Interviewer: The target is an N-acetyltransferase domain-containing protein: MSIEIEILNGDASWPLVKPLYDAIWPPEVVAGLPWAGITFAHADLRVLVQDESGEVLCHAGIYRRLVKWNGQNVNIAGIGGVLTRADRRNRGLATVGLNAAIQTLRHEDSINYAVLFCAPDRIPFYTARGFLPFDGDVYAEQPERGRVRFDTLSALVHDVKRTAPTRGTIDLCGLPW

The starting design is a 68-residue minibinder: MGPNELFVILKLSDPDLDVGLKKIRDYAQVLIDAYPDYDLDAMSEIPPKYDPKTGKIHFTTEMFLVKK

Predicted structure:
């Protein structure tokens, strides 16, 4: 099996990633989800795992953000859009993508922590890979609603430069990921 | 469940040669660590290539992993 792993600019790489999103998140599937009405941020960088033809098999997005974490301004990055083609799962691709994303953040001088959101049934997958559940409130912005409590997904945190707090309040100061 | 052989091409770009070399070598190690059931059989660092259109240097590492 041959794979390529690239870290690309988020907007520039979107056309490569869109088919994977459309396959996993078609409108009829999204309509039934708790986050169906949520507007999400655009990724700043994307980790892509591709086959020989250039088809994207796995994606992890990176979202740089200055947030308020327990009342303090903190530079963090979101990790989100962790997607693997259904026919290519259980081959370590998502682990590779996540580890490459964390390593990318560790090459940044200013990123203290990472934050990820997932459905509750995916929590064991991420905790096995160094994420910790966040016990607290998360706030985000939404276009017509302003600042809202973001609770349609579970929050997890990861150490990057420092040990991430696992309790308190995170205000994303923008769209979620 | 995984294949007997895994060929991986790791690519990134960076405007700085030394920074880019460190990054791609770190990512290669991350990839090796993600496949503990495989041995690294071969690794080849392709000479970095400057892209004058973007001002960045392209780094490529090819890795061949074989199941233990």
């Amino acid at each position: 099996m041959s794979i390529e792993i690239e870290i690309l600019n988020g907007d520039a790489s979107w056309p490569l990633v869109k088919p994977l999103y459309d396959a996993i998140w078609p409108p009829e599937v999204v309509a039934g989800l708790p986050w169906a009405g949520i507007t999400f941020a655009h990724a700043d960088l994307r980790v892509l795992v591709q086959d020989e033809s250039g088809e994207v098999l796995c994606h992890a997005g990176i979202y740089r953000r200055l947030v308020k974490w327990n009342g303090q301004n903190v530079n963090i990055a979101g990790i989100g859009g962790v997607l693997t083609r259904a026919d290519r799962r259980n081959r370590g691709l998502a682990t590779v993508g996540l580890n490459a994303a964390i390593q990318t953040l560790r090459h940044e001088d200013s990123i203290n922590y990472a934050v990820l959101f997932c459905a509750p049934d995916r929590i064991p997958f991420y905790t096995a890979r160094g994420f910790l559940p966040f016990d607290g409130d998360v706030y985000a912005e939404q276009p017509e609603r302003g600042r809202v409590r973001f609770d349609t997904l579970s929050a997890l945190v990861h150490d990057v430069k420092r040990t991430a707090p696992t309790r308190g309040t995170i205000d994303l100061c923008g769209l979620p990921w | 469940m995984g294949p007997n052989e895994l060929f991986v091409i790791l690519k990134l770009s960076d405007p700085d040669l030394d920074v880019g070399l460190k990054k791609i070598r770190d990512y290669a190690q991350v990839l090796i660590d993600a496949y503990p059931d495989y041995d690294l059989d071969a690794m080849s660092e392709i000479p970095p290539k400057y892209d004058p259109k973007t001002g960045k240097i392209h780094f490529t590492t090819e890795m061949f992993l074989v199941k233990k």

Where do they meet?

Designer: The binder's first strand pairs with the target's N-terminal strand, while its first helix lies against a target helix, from V96 to H107. All structures and effects on binding here are computed, with nothing measured.

Interviewer: Binder K11 lies against target E4 and E6, with a salt bridge to E4 and a backbone hydrogen bond to I5. Would K11→F strengthen binding?

Designer: No, it is predicted to weaken greatly, and no reliable pose emerges. Phenylalanine removes a positive charge beside acidic side chains, which probably explains the loss.

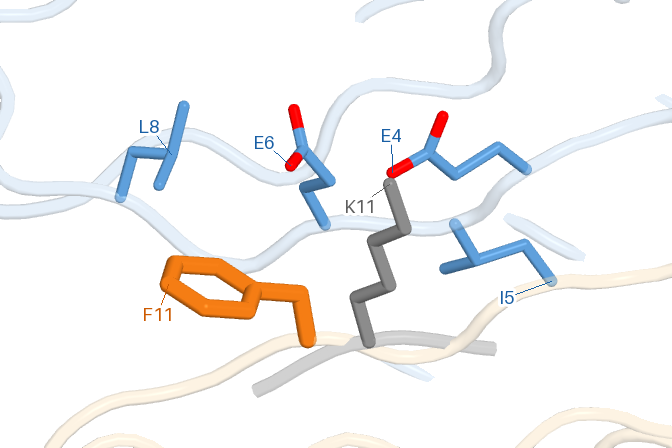
Binder K11→F near target E4, I5 and E6, with the old side chain gray, the new one orange and target residues blue. The close-ups each come from a single predicted structure, whose polar contacts are dashed; only those that persist from model to model count as bonds in the text.

Interviewer: Binder E5 makes a backbone hydrogen bond with target M1. Is the E5→M candidate worse than the template, our best design so far?

Designer: Yes, it is predicted to be worse, and its placement is uncertain. Methionine could make the same backbone bond, so the contacts don't explain this.

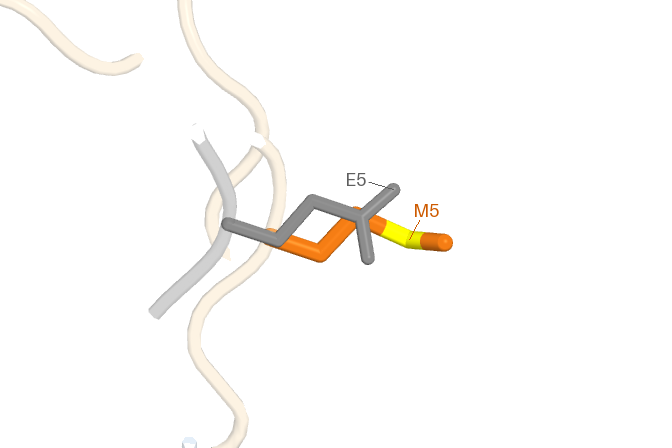
Binder E5→M, with no target residue close enough to be drawn.

Interviewer: On the binder's helix, V30 rests against target N99 and Q103. Do you estimate that V30→I strengthens, weakens or preserves binding?

Designer: Weakens, by this estimate, with no dependable pose. A larger hydrophobic side chain may fit poorly against these polar neighbors.

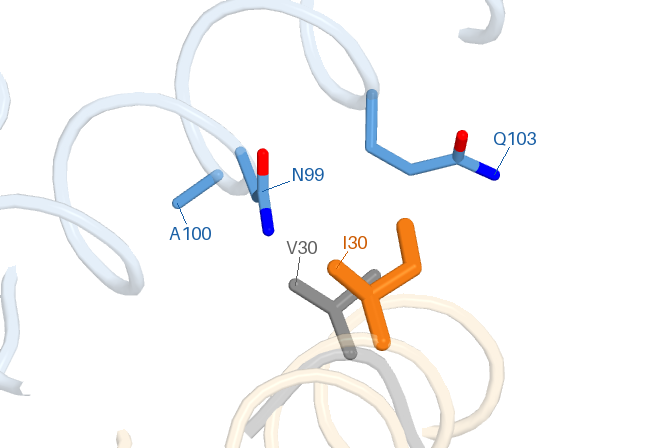
Binder V30→I near target N99, A100 and Q103.

Interviewer: Back at binder K11, salt-bridged to target E4, does K11→Q improve binding?

Designer: No, predicted binding is far worse, and the arrangement is unclear. Glutamine is polar but uncharged, which suggests that hydrogen bonding alone cannot stand in for the charge.

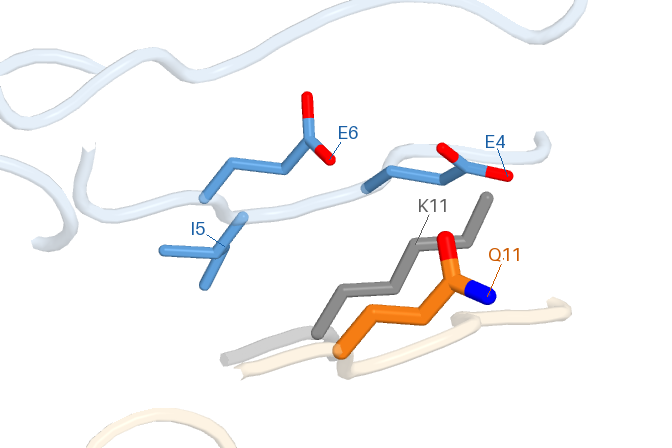
Binder K11→Q near target E4, I5 and E6.

Interviewer: Binder F7 touches target S2 and pairs through its backbone with M1 and I3. Is F7→K an improvement over the template?

Designer: No, it is modelled as on par, so F7 stays. Lysine keeps the same contacts, probably because strand pairing asks little of this side chain.

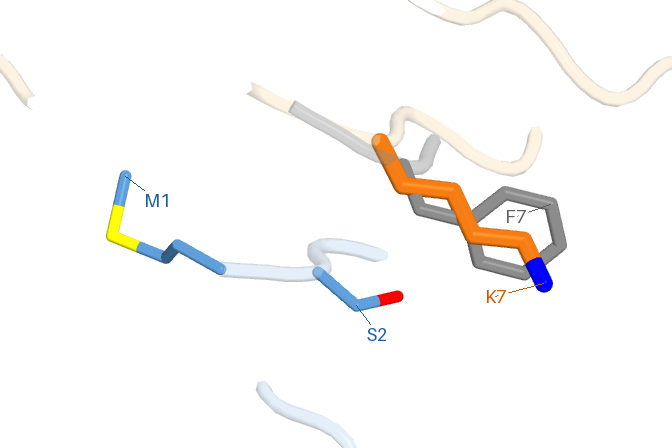
Binder F7→K near target M1 and S2.

Interviewer: Binder L10 sits against target I5. If the binder carried L10→D, would binding get stronger?

Designer: No, it is expected to weaken sharply, with no trustworthy pose. Aspartate likely spoils a hydrophobic contact while bringing negative charge to an already acidic target strand.

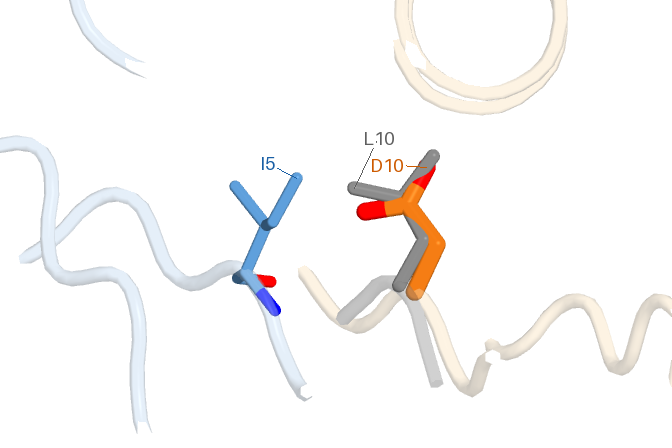
Binder L10→D beside target I5.

Interviewer: K11→M replaces the binder lysine lying against target E4 and E6. Is that candidate worse than the template?

Designer: Yes, far worse in the prediction, and it cannot be placed reliably. Methionine is long and flexible like lysine, so, together with phenylalanine and glutamine, it points to charge as the missing ingredient.

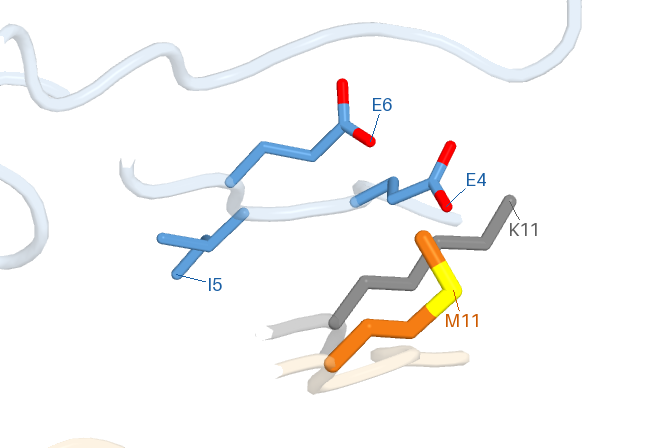
Binder K11→M near target E4, I5 and E6.

Interviewer: What is your estimate for V30→D, at the binder valine touching target N99 and Q103?

Designer: Binding is preserved, by this estimate, and the template stays. Aspartate touches and hydrogen-bonds to target Q103. Binder D26 also gains packing against target H107, and binder Y27 a bond to the backbone of target T104. These gains may offset the lost contact with N99.

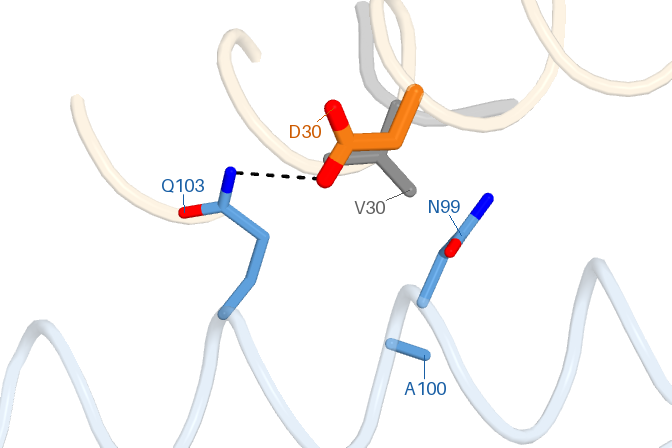
Binder V30→D near target N99, A100 and Q103.

Interviewer: Further along the binder's helix, A34 only grazes target T95, V96 and N99. Does A34→S improve binding?

Designer: Yes, the predicted gain is large, and this candidate becomes the template. Serine rests against target V96 and hydrogen-bonds to N99. Its hydroxyl probably turns a loose approach into a specific anchor, while adding little bulk.

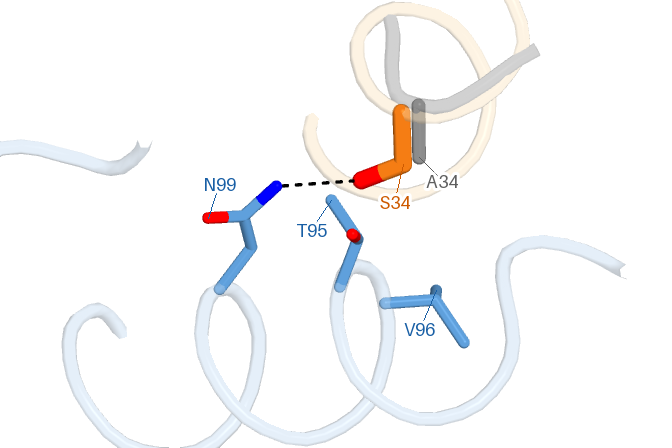
Binder A34→S near target T95, V96 and N99.

Interviewer: With binder S34 now engaging target V96 and N99, is S34→N an improvement?

Designer: No, it is predicted to be on par, so serine stays. Asparagine keeps the packing and the hydrogen bond, and binder L31 gains contact with target I5 and V96. An amide apparently serves as well as a hydroxyl.

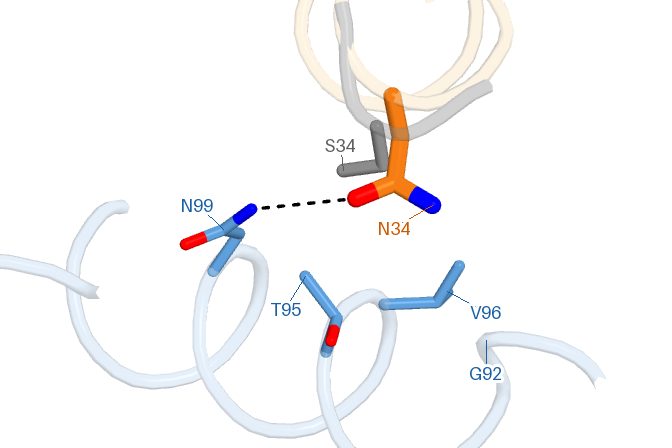
Binder S34→N near target G92, T95, V96 and N99.

Interviewer: Binder F7 lies by target S2 in the paired strands. Would F7→Y make binding stronger?

Designer: No, computed binding stays about the same. Tyrosine keeps the existing contacts, and its hydroxyl seems to find no partner. Elsewhere, binder Y35 picks up target G92, without evident benefit.

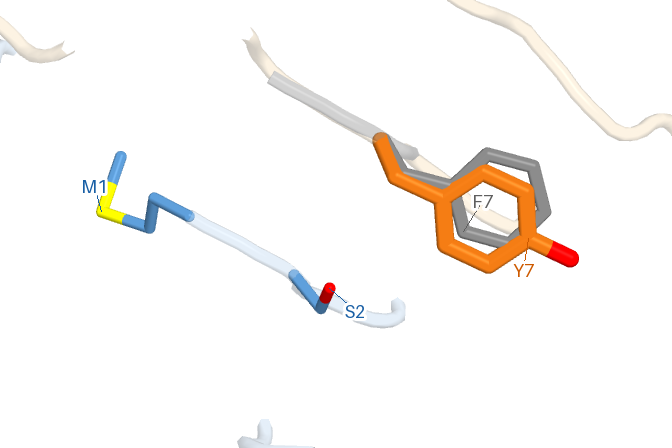
Binder F7→Y near target M1 and S2.

Interviewer: In the template's helix, Y27 contacts target I7, A100, Q103, T104 and H107, and hydrogen-bonds to T104. Is the Y27→H candidate worse?

Designer: No, it is predicted to be better, and becomes the template, with S34 retained. Histidine touches target A100, Q103 and T104 but lacks the hydrogen bond. Meanwhile, binder K11 gains a backbone bond with target I7, binder L12 meets that same residue, and binder L31 reaches target I5. The smaller ring may let the strands pair further along.

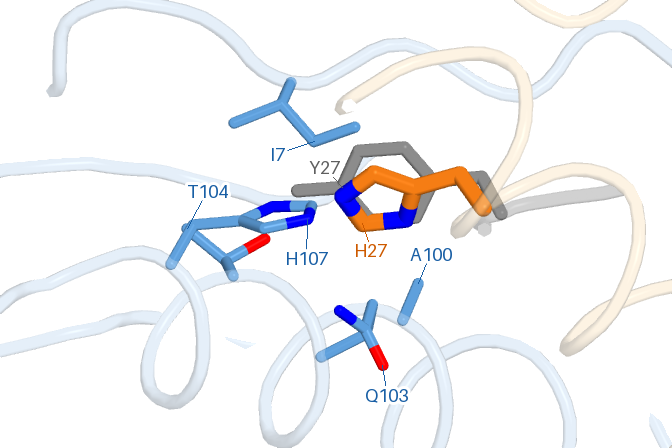
Binder Y27→H near target I7, A100, Q103, T104 and H107.

Interviewer: Binder F7 still pairs with target M1 and I3 and touches S2. Does F7→L strengthen, weaken or preserve binding?

Designer: Preserves it, according to the prediction. Leucine holds those contacts, though binder P3 loses touch with target M1. The aromatic ring appears dispensable, but the template is unchanged.

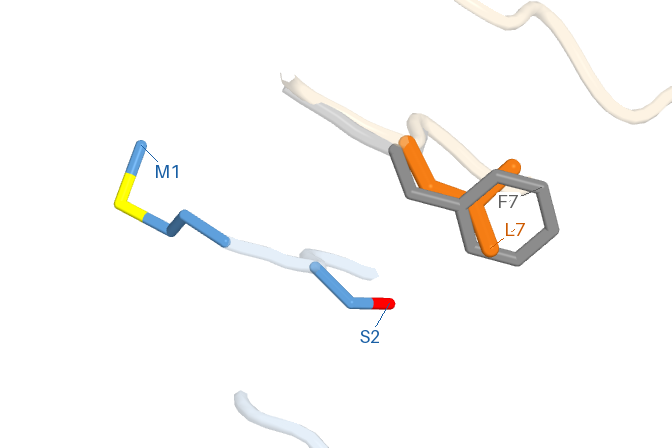
Binder F7→L near target M1 and S2.

Interviewer: Binder H27 sits against target A100, Q103 and T104. Does H27→T improve binding?

Designer: No, it is modelled as roughly neutral, so histidine stays. Threonine only skims target A100, Q103 and H107, and binder V8 loses contact with target I5. This suggests that histidine's advantage comes more from shedding tyrosine's bulk than from its own contacts.

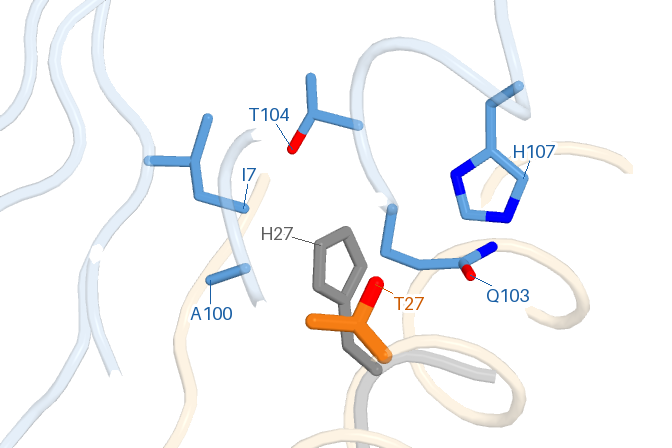
Binder H27→T near target I7, A100, Q103, T104 and H107.

Interviewer: In the loop after the helix, binder Y35 leans on target V96. Is Y35→V an improvement over the template?

Designer: No, the prediction puts it on par. Valine hardly reaches V96. Binder L31 shifts from target I5 to V96, and binder H27 gains target I7, which may compensate. The template keeps Y35.

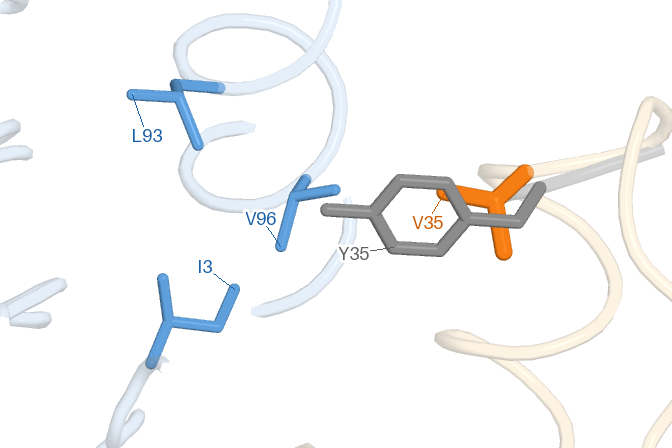
Binder Y35→V near target I3, L93 and V96.

Interviewer: From the binder's helix, L31 touches target I5. Would L31→M strengthen binding?

Designer: No, it is expected to stay about the same, so leucine remains. Methionine spans target I5, V96 and A100, but binder V8 loses its contact with I5. The replacement may simply redistribute hydrophobic packing.

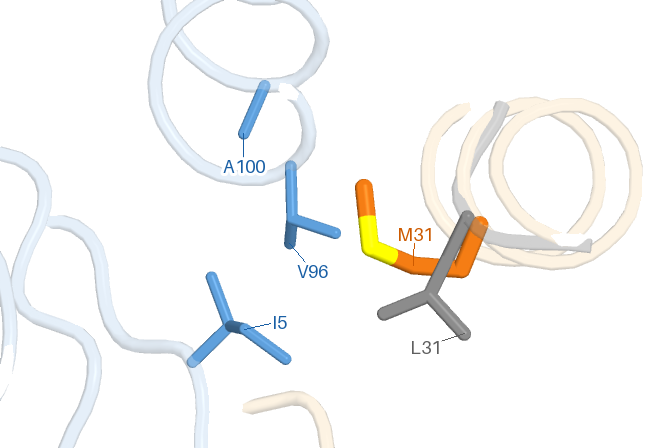
Binder L31→M near target I5, V96 and A100.

Interviewer: F7→M replaces the binder ring beside target S2. Is that candidate worse than the template?

Designer: No, their predicted binding is comparable, and F7 stays. The local contacts persist, while target M1 touches the binder's own M1 in place of its P3. Again, the backbone seems to do the work here.

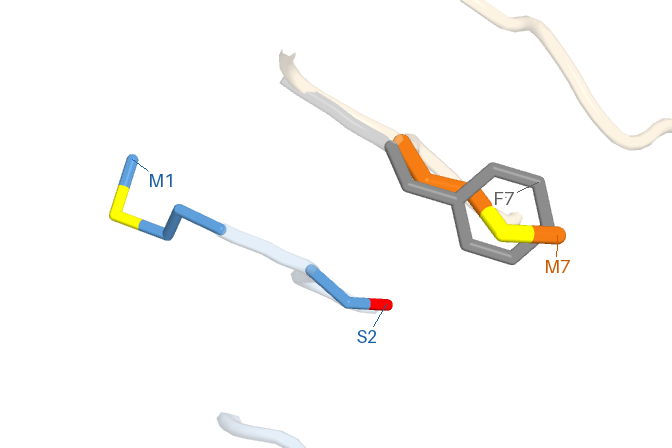
Binder F7→M near target M1 and S2.

Interviewer: Binder S34 touches target V96 and hydrogen-bonds to N99. What is your estimate for S34→T?

Designer: It preserves binding, by this estimate, so serine remains. Threonine keeps those interactions, and binder H27 gains contact with target I7. Serine, asparagine and threonine all bond to N99, which is probably what matters.

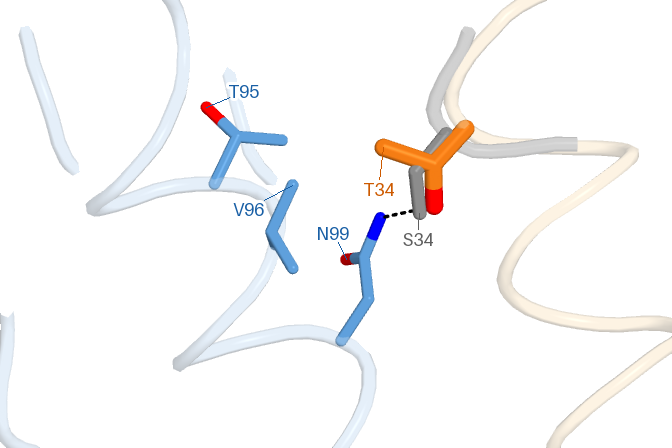
Binder S34→T near target T95, V96 and N99.

Interviewer: Which design comes out best overall?

Designer: The one carrying A34→S and Y27→H, predicted to bind far better than the start, with a confidently modelled interface: MGPNELFVILKLSDPDLDVGLKKIRDHAQVLIDSYPDYDLDAMSEIPPKYDPKTGKIHFTTEMFLVKK

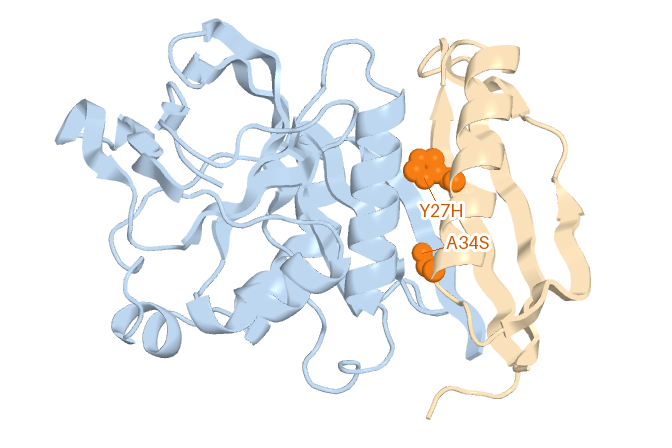
The final complex, with the target pale blue, the binder pale orange and the side chains from A34→S and Y27→H as orange spheres.

Interviewer: So what does this target want from a binder?

Designer: The predictions favor a binder strand paired along target M1 to I7, with hydrophobic side chains at binder positions 8, 10 and 12 against the target's isoleucines, and a positively charged lysine at 11 beside target E4 and E6. Binder position 7 accepts aromatic, aliphatic and positively charged side chains alike.

On the binder's helix, they favor a small polar residue at 34 that hydrogen-bonds to target N99, and histidine or threonine over tyrosine at 27. Valine or aspartate suits binder position 30, leucine or methionine suits 31, and tyrosine or valine suits 35 in the following loop. The binder replacements they most disfavor are an uncharged residue at 11 and aspartate at 10, followed by isoleucine at 30 and methionine at 5.